Side-chain substitutions in a minibinder for an ALFIN-LIKE protein

The starting design is an 86-residue minibinder that lays its third and fourth helices against a mostly helical surface of its target, the plant PHD finger protein ALFIN-LIKE.

Target sequence: MASSSPRTVEEIFKDYNARHSALVRALTYDVDDFYSQCDPDKENLCLYGHPNEAWEVALPAEEVPPELPEPALGINFARDGMNRKDWLSLVAVHSDCWLLSVAFYFGARLNRNERYTILASVFSPCEL

Starting binder: NEVKEVRNAFRNLEGEWADLVPDDLLKKLIKNAKRNLKEVKDAPKKNKEAAEKVIKKELKKVIESFGLGEGFPAEALAEIIVKEMR

Predicted structure:
């Protein structure tokens, strides 16, 4: 049973940055691969950014309730119903919101000033 | 300024609850909402509506994490932020 959750503001920010970097790569440098993996005919898929800077398109977590906040479910269902740029922009909004959710989930036991620091830190290059 | 506009609109709806929100928190929430709304500003109306829904949901969660008081109307604040920054 892994227990490597980030606990300090610095650890949470490093975790955030790694996941952010992964998602930026999925939506820019690797976008053709990402797009192709979001097959509309599969079950509902999610885009994850991981703390090792890897991105992944996968089914949502099997556990109920999931350990982490879940990203947008079923992004693949809408892929072919809108033009590519508009779909990617919507996925970018979903991904940004998910990153914020994960950061504040880890920050739930921190004091108010520390949570403000997290919020300030996650605004740096946040455009996906 | 945008912080004052959002606070006044929120005060009109929820009264003194508006006084519990620190300026710095409100500024950061507004900045986050504007960034995401800008991402879809040229997109079809359905995309803007979908984005607004997820932005409001996430802002509500972030606001709730700050423990501003039992019963604090986090959903109302999130709604006002998105409306004013639209």
């Amino acid at each position: 049973m892994a227990s490597s959750s980030p606990r300090t503001v610095e650890e949470i920010f490093k975790d955030y940055n790694a996941r952010h970097s992964a998602l930026v790569r999925a939506l820019t440098y690797d976008v053709d691969d990402f797009y192709s993996q979001c097959d509309p005919d599969k079950e509902n898929l999610c885009l994850y950014g991981h703390p090792n800077e890897a991105w992944e398109v996968a089914l949502p977590a099997e556990e109920v309730p999931p350990e982490l906040p879940e990203p947008a479910l079923g992004i693949n269902f809408a892929r072919d119903g809108m033009n590519r740029k508009d779909w990617l922009s919507l996925v970018a909004v979903h991904s940004d919101c998910w990153l914020l959710s994960v950061a504040f989930y880890f920050g739930a036991r921190l004091n108010r000033n520390e949570r403000y620091t997290i919020l300030a830190s996650v605004f740096s290059p946040c455009e996906l | 300024n945008e912080v004052k506009e959002v606070r006044n609109a929120f005060r009109n709806l929820e009264g003194e609850w508006a006084d519990l929100v620190p300026d710095d928190l409100l500024k950061k929430l507004i900045k986050n909402a504007k960034r995401n709304l800008k991402e879809v500003k040229d997109a079809p109306k359905k995309n803007k509506e979908a984005a607004e829904k997820v932005i409001k949901k996430e802002l509500k969660k972030v606001i709730e994490s700050f423990g501003l008081g039992e019963g604090f109307p986090a959903e109302a604040l999130a709604e006002i932020i998105v409306k004013e920054m639209r």

Every structure and effect on binding here is a computed guess, presumably a reasonable one, and none has been measured.

On the binder's third helix, L25, K28 and N32 cover a hydrophobic patch around target L119 and F123. Further along, binder R35 and N36 bond to target D96, and binder E39 and V40 meet target S89. The fourth helix runs back along target L90, V93, C97 and F104, bringing binder S65 and F66 up to target R115.

Each candidate carries one or two substitutions in the binder and is compared with the parent sequence, meaning the best design so far.

Would R35Y hurt how this binder sticks to the target?

Prediction: Yes, it is expected to hurt badly. The arginine on the third helix forms a salt bridge with target D96. Tyrosine touches target C126 and L128 but cannot replace that charge pairing, which probably explains the drop. Binder E39 also loses its hydrogen bond to target S89.

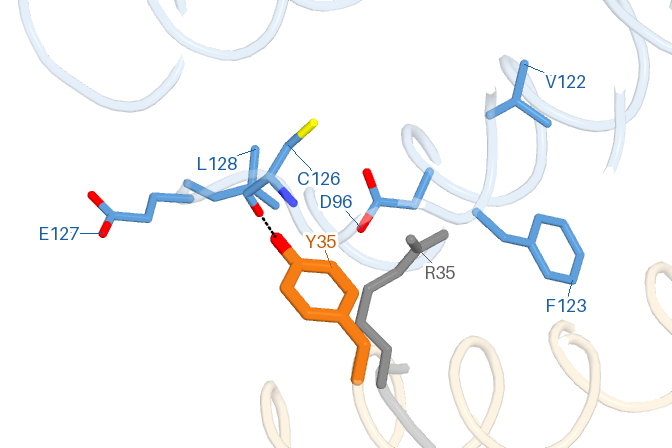
R35Y, with the old side chain in gray, the new one in orange and target residues, including D96, C126 and L128, in blue. The close-ups each come from a single predicted structure, whose polar contacts are dashed; some don't hold up in repeat predictions, and the text doesn't count them.

In the computational model, does K28L tighten or loosen the complex?

Prediction: It tightens the complex, and K28L joins the parent sequence. Leucine keeps the lysine's contacts with target L119, A120 and F123 and adds target Y116, which gains backbone hydrogen bonds with binder D24 and L25. Binder N32 loses its hydrogen bond to target D96. The benefit may come from taking a charge off a hydrophobic patch.

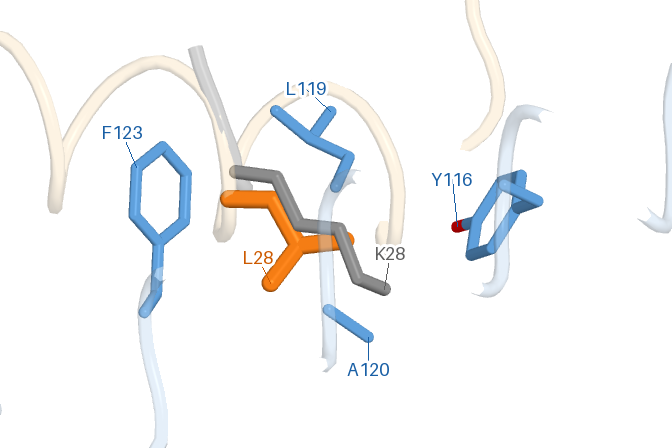
K28L beside target Y116, L119, A120 and F123.

Is V54W harmful or helpful?

Prediction: Harmful, apparently. This fourth-helix valine rests against target H94 and C97. Tryptophan keeps the histidine contact but trades the cysteine for target A72, while binder D24 and L28 lose contacts with target Y116. The bulky ring may shift how the binder sits.

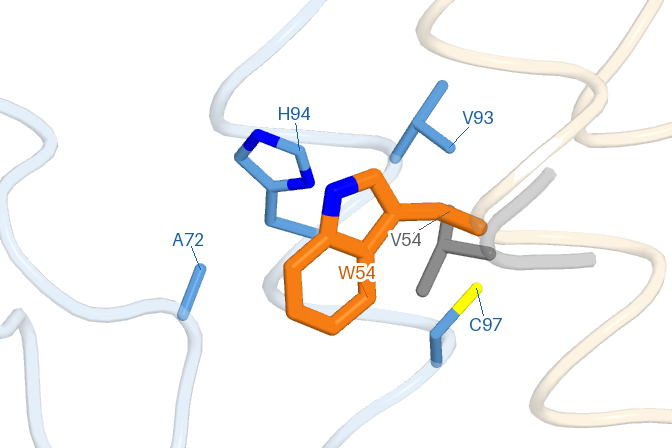
V54W with target A72, H94 and C97.

Would S65L weaken the binder's hold?

Prediction: Yes, the modelled hold is much weaker. Serine, near the end of the fourth helix, has a backbone hydrogen bond with target R115. Leucine leans on target F104 instead, and the bond passes to binder F66. Farther away, binder R35 loses contacts with target V122 and F123, suggesting that the extra bulk disturbs the wider interface.

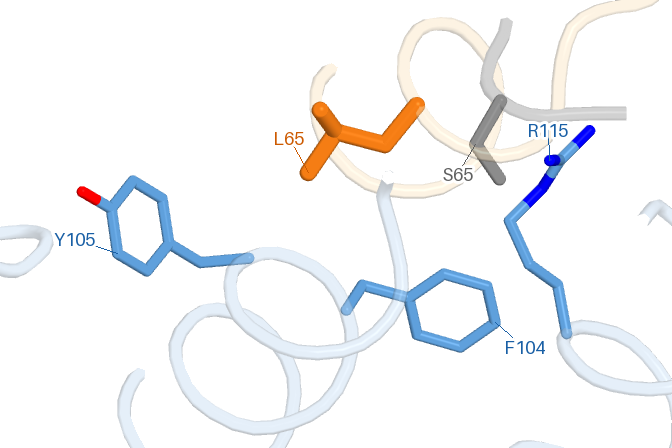
S65L near target F104, Y105 and R115.

Does N32H tighten or loosen the modelled complex?

Prediction: It tightens it, and N32H is carried forward. In the parent sequence, this third-helix asparagine touches only target F123. Histidine also reaches target C97 and L100, so its ring seems to fill space that the smaller amide leaves open.

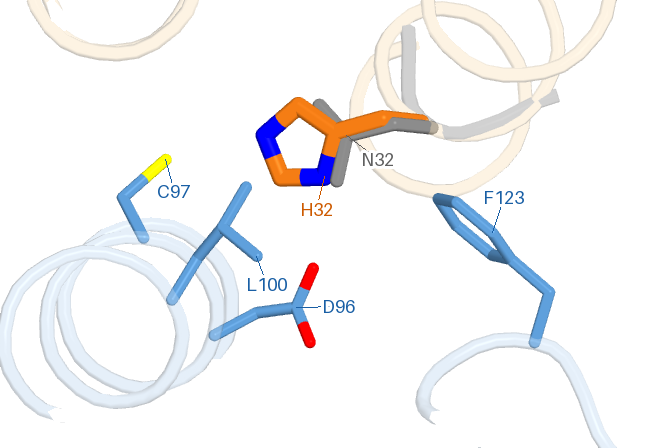
N32H among target C97, L100 and F123.

Is L28N a help or a hindrance?

Prediction: Neither, apparently, so leucine stays. Asparagine keeps target L119 but lets go of target A120 and F123, and binder K31 also parts from that phenylalanine. Losing these contacts costs little, which hints that the earlier gain owes more to removing lysine than to adding leucine.

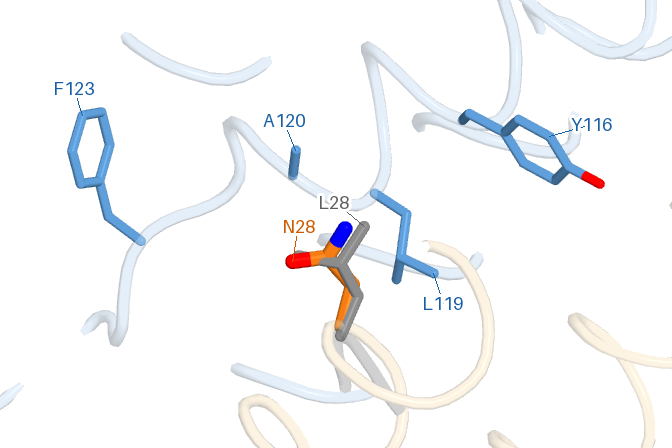
L28N with target L119, A120 and F123.

Would K31L+E39Y hurt binding?

Prediction: No, it likely has no real effect, and the pair is not kept. Binder position 31 touches target F123 as either lysine or leucine. At binder position 39, tyrosine gives up the glutamate's side-chain hydrogen bond to target S89 and bonds to target D96 and the backbone of target L128. Binder K38 gains a salt bridge with target E127, while binder N36 loses its bond to target D96. Gains and losses may cancel.

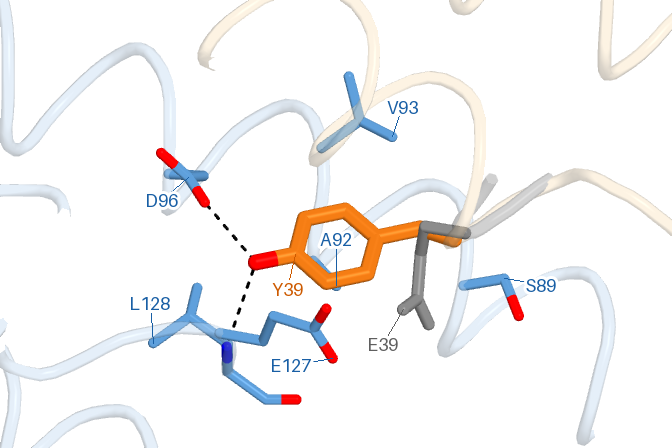
E39Y with target S89, D96, E127 and L128.

In the model, is the complex tighter or looser with L28I?

Prediction: It is looser. Isoleucine meets target L119, A120 and F123 just as leucine does, and even adds target Y116, so the contacts do not explain the result. One possibility is that its branch next to the backbone suits the helix less well.

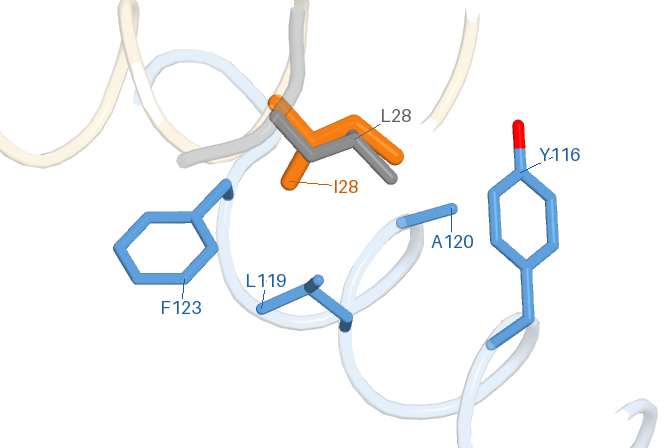
L28I against target Y116, L119, A120 and F123.

Is N47Y harmful or helpful?

Prediction: Harmful, it seems. Early in the fourth helix, asparagine touches target M82 and hydrogen bonds to the backbone of target D86. Tyrosine lies against both without making that bond, and binder P44 loses touch with target D86. A short polar side chain probably fits this edge better.

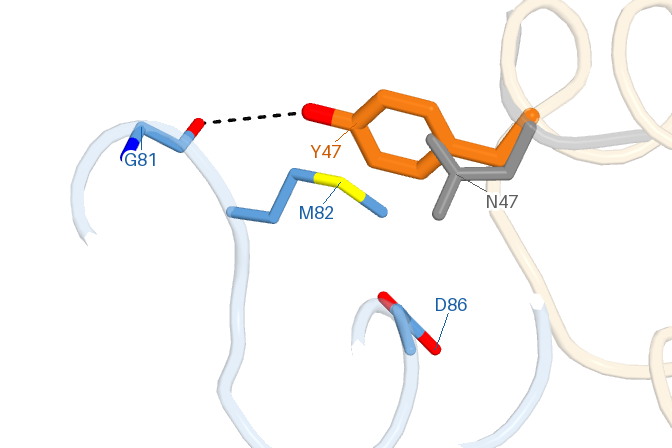
N47Y beside target G81, M82 and D86.

Would L25F+R35Q hurt how the binder sticks?

Prediction: Yes, the computed loss is large. Phenylalanine settles against target L119, which the leucine only grazes. Glutamine, however, loses the arginine's salt bridge to target D96 and its hydrogen bond to the backbone of target V122. Neither substitution is tested alone, but the resemblance to R35Y makes the missing arginine the likelier cause.

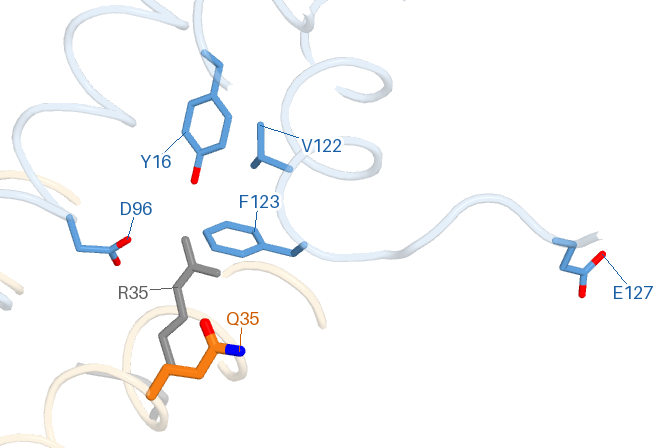
R35Q with target D96, V122 and F123.

Does V40L tighten or loosen the computed complex?

Prediction: It loosens it greatly. Valine, late in the third helix, touches target S89. Leucine extends to target V93 as well, and binder A51 loses its own contact there. The longer side chain may crowd a spot where both binder helices come close to the target.

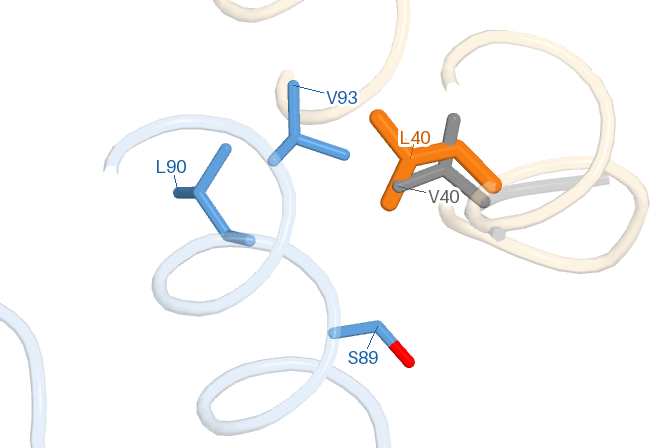
V40L near target S89, L90 and V93.

Does H32F+E39K do harm or good?

Prediction: Good, apparently, and both substitutions enter the parent sequence. Phenylalanine keeps the histidine's contacts with target C97, L100 and F123 and adds target D96. Lysine exchanges the glutamate's side-chain hydrogen bond to target S89 for a salt bridge with target D96. A nonpolar ring plausibly suits these mostly hydrophobic neighbors, as a positive charge suits the aspartate, but the credit belongs to the pair.

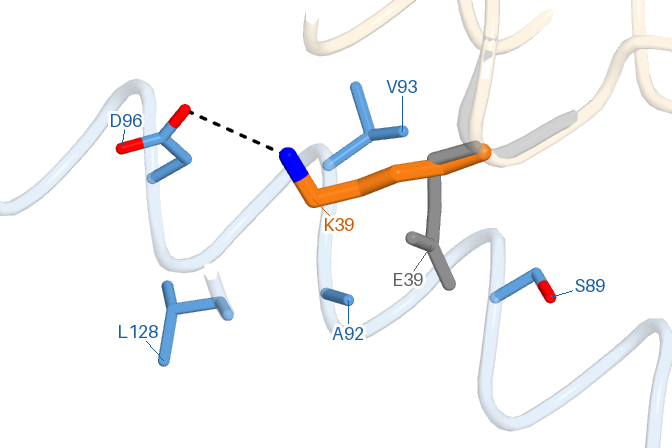
E39K with target S89, D96 and L128.

Would K31M+E58I weaken the interaction?

Prediction: No, little change is expected, and the parent sequence stands. Methionine takes over the lysine's contact with target F123. On the fourth helix, isoleucine lies against target C97, L100 and S101 as glutamate does, but the hydrogen bonds from binder E58 and K61 to target S101 disappear. They may be dispensable, or offset by better nonpolar contact.

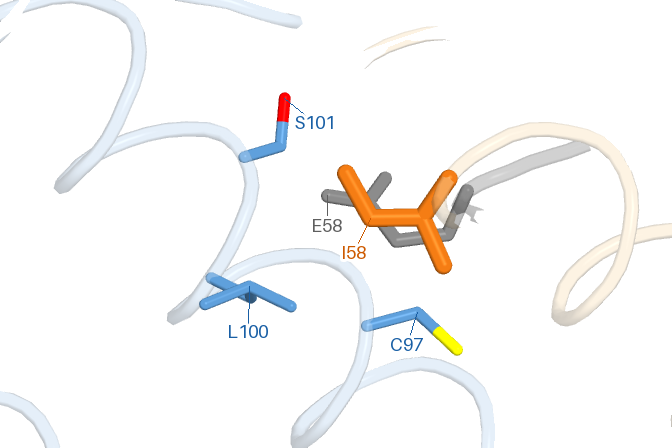
E58I against target C97, L100 and S101.

In the model, does F32W tighten or loosen the complex?

Prediction: Neither; the modelled strength is about the same, and phenylalanine stays. Tryptophan loses touch with target D96 but still covers target C97, L100 and F123. There appears to be room for a larger ring, though no reward for one.

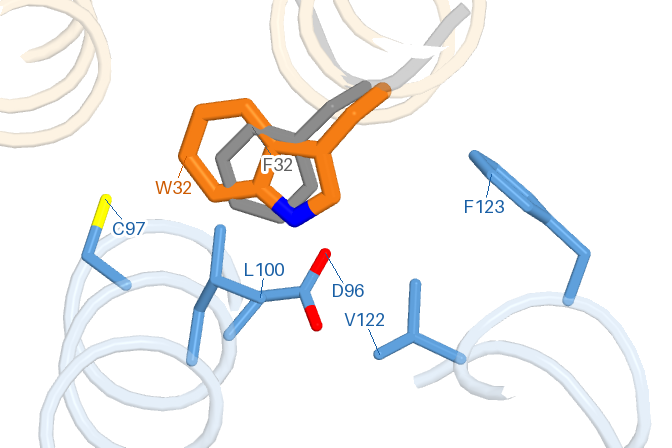
F32W among target D96, C97, L100 and F123.

Is V54M harmful or helpful?

Prediction: Neither, apparently, so valine remains. Both side chains contact target H94 and C97. Flexible methionine can presumably adapt to a space that the rigid tryptophan fits poorly.

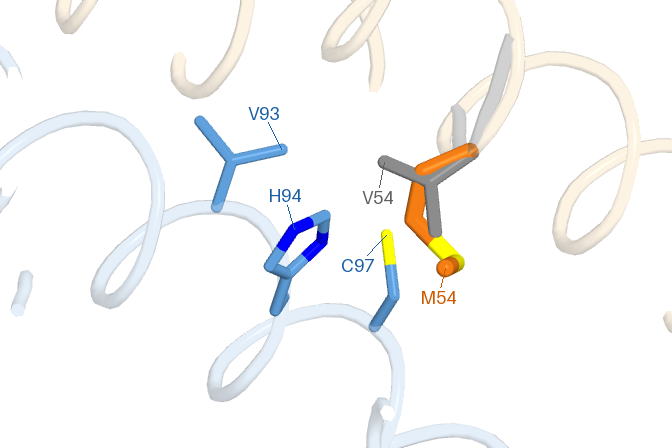
V54M beside target V93, H94 and C97.

Would F32Y hurt the binder's grip?

Prediction: No, it is expected to make no real difference and is not adopted. Tyrosine preserves the phenylalanine's contacts and adds hydrogen bonds to target D96 and the backbone of target D96 and C97. These may only repay the cost of taking its hydroxyl out of water.

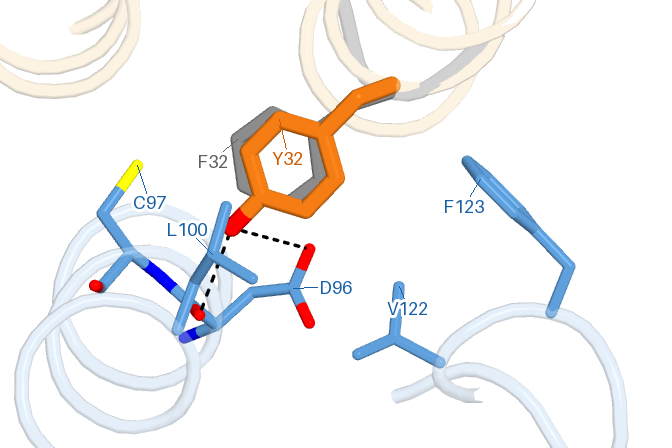
F32Y with target D96, C97, L100 and F123.

Does P44K+E58L make the modelled complex tighter or looser?

Prediction: Neither, and the parent sequence is retained. In the loop between the binder's contacting helices, lysine replaces the proline's packing against target D86 with a backbone hydrogen bond. Leucine keeps the glutamate's contacts with target C97, L100 and S101, while the hydrogen bonds to that serine again vanish with no evident net cost.

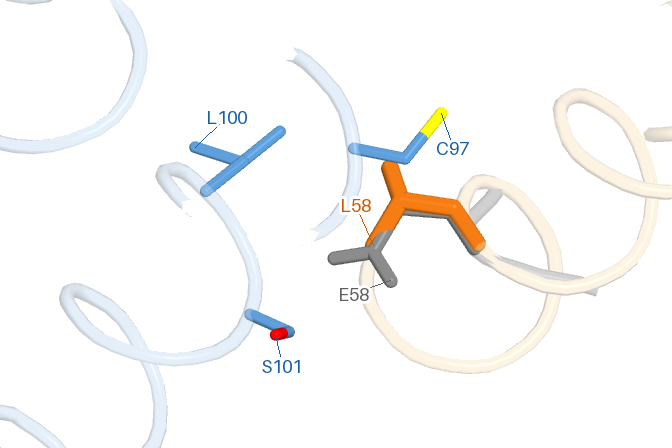
E58L near target C97, L100 and S101.

The best design overall is K28L+N32F+E39K, with binder position 32 reaching phenylalanine by way of histidine. It is predicted to bind far better than the starting design, and its interface is modelled with confidence.

Final binder: NEVKEVRNAFRNLEGEWADLVPDDLLKLLIKFAKRNLKKVKDAPKKNKEAAEKVIKKELKKVIESFGLGEGFPAEALAEIIVKEMR

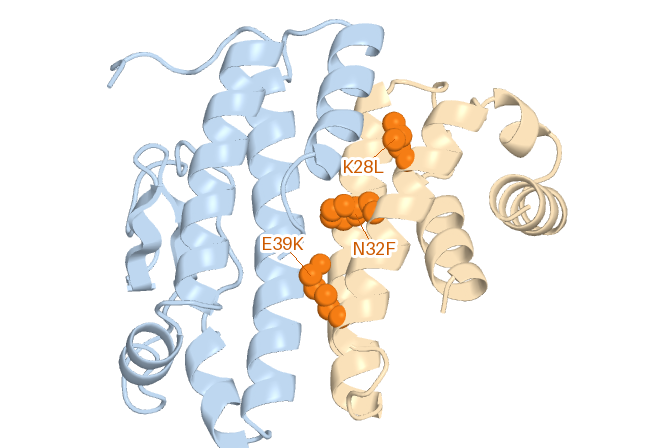
The whole final complex, with the target in pale blue, the binder in pale orange and the side chains of K28L+N32F+E39K as orange spheres.

So what does this target want from a binder? The predictions favor positive charge beside target D96. Binder R35 is the clearest case, since both candidates that remove it fare far worse, and binder K39 reaches the same aspartate, although its benefit is seen only alongside F32. They also favor an aromatic ring at binder position 32, spanning target C97, L100 and F123, where phenylalanine, tyrosine and tryptophan serve about equally. Over target L119, binder position 28 does well with uncharged leucine or asparagine, and less well with lysine or isoleucine.

Elsewhere the predictions favor modest size in the binder: valine at 40, asparagine at 47, serine at 65, and valine or flexible methionine at 54. Binder positions 31, 44 and 58 look tolerant, though they change only in pairs. The things to avoid are losing the binder's arginine at 35, placing leucine at 40 or 65, and putting large rings at 47 or 54, even where the bigger side chain reaches a new part of the target.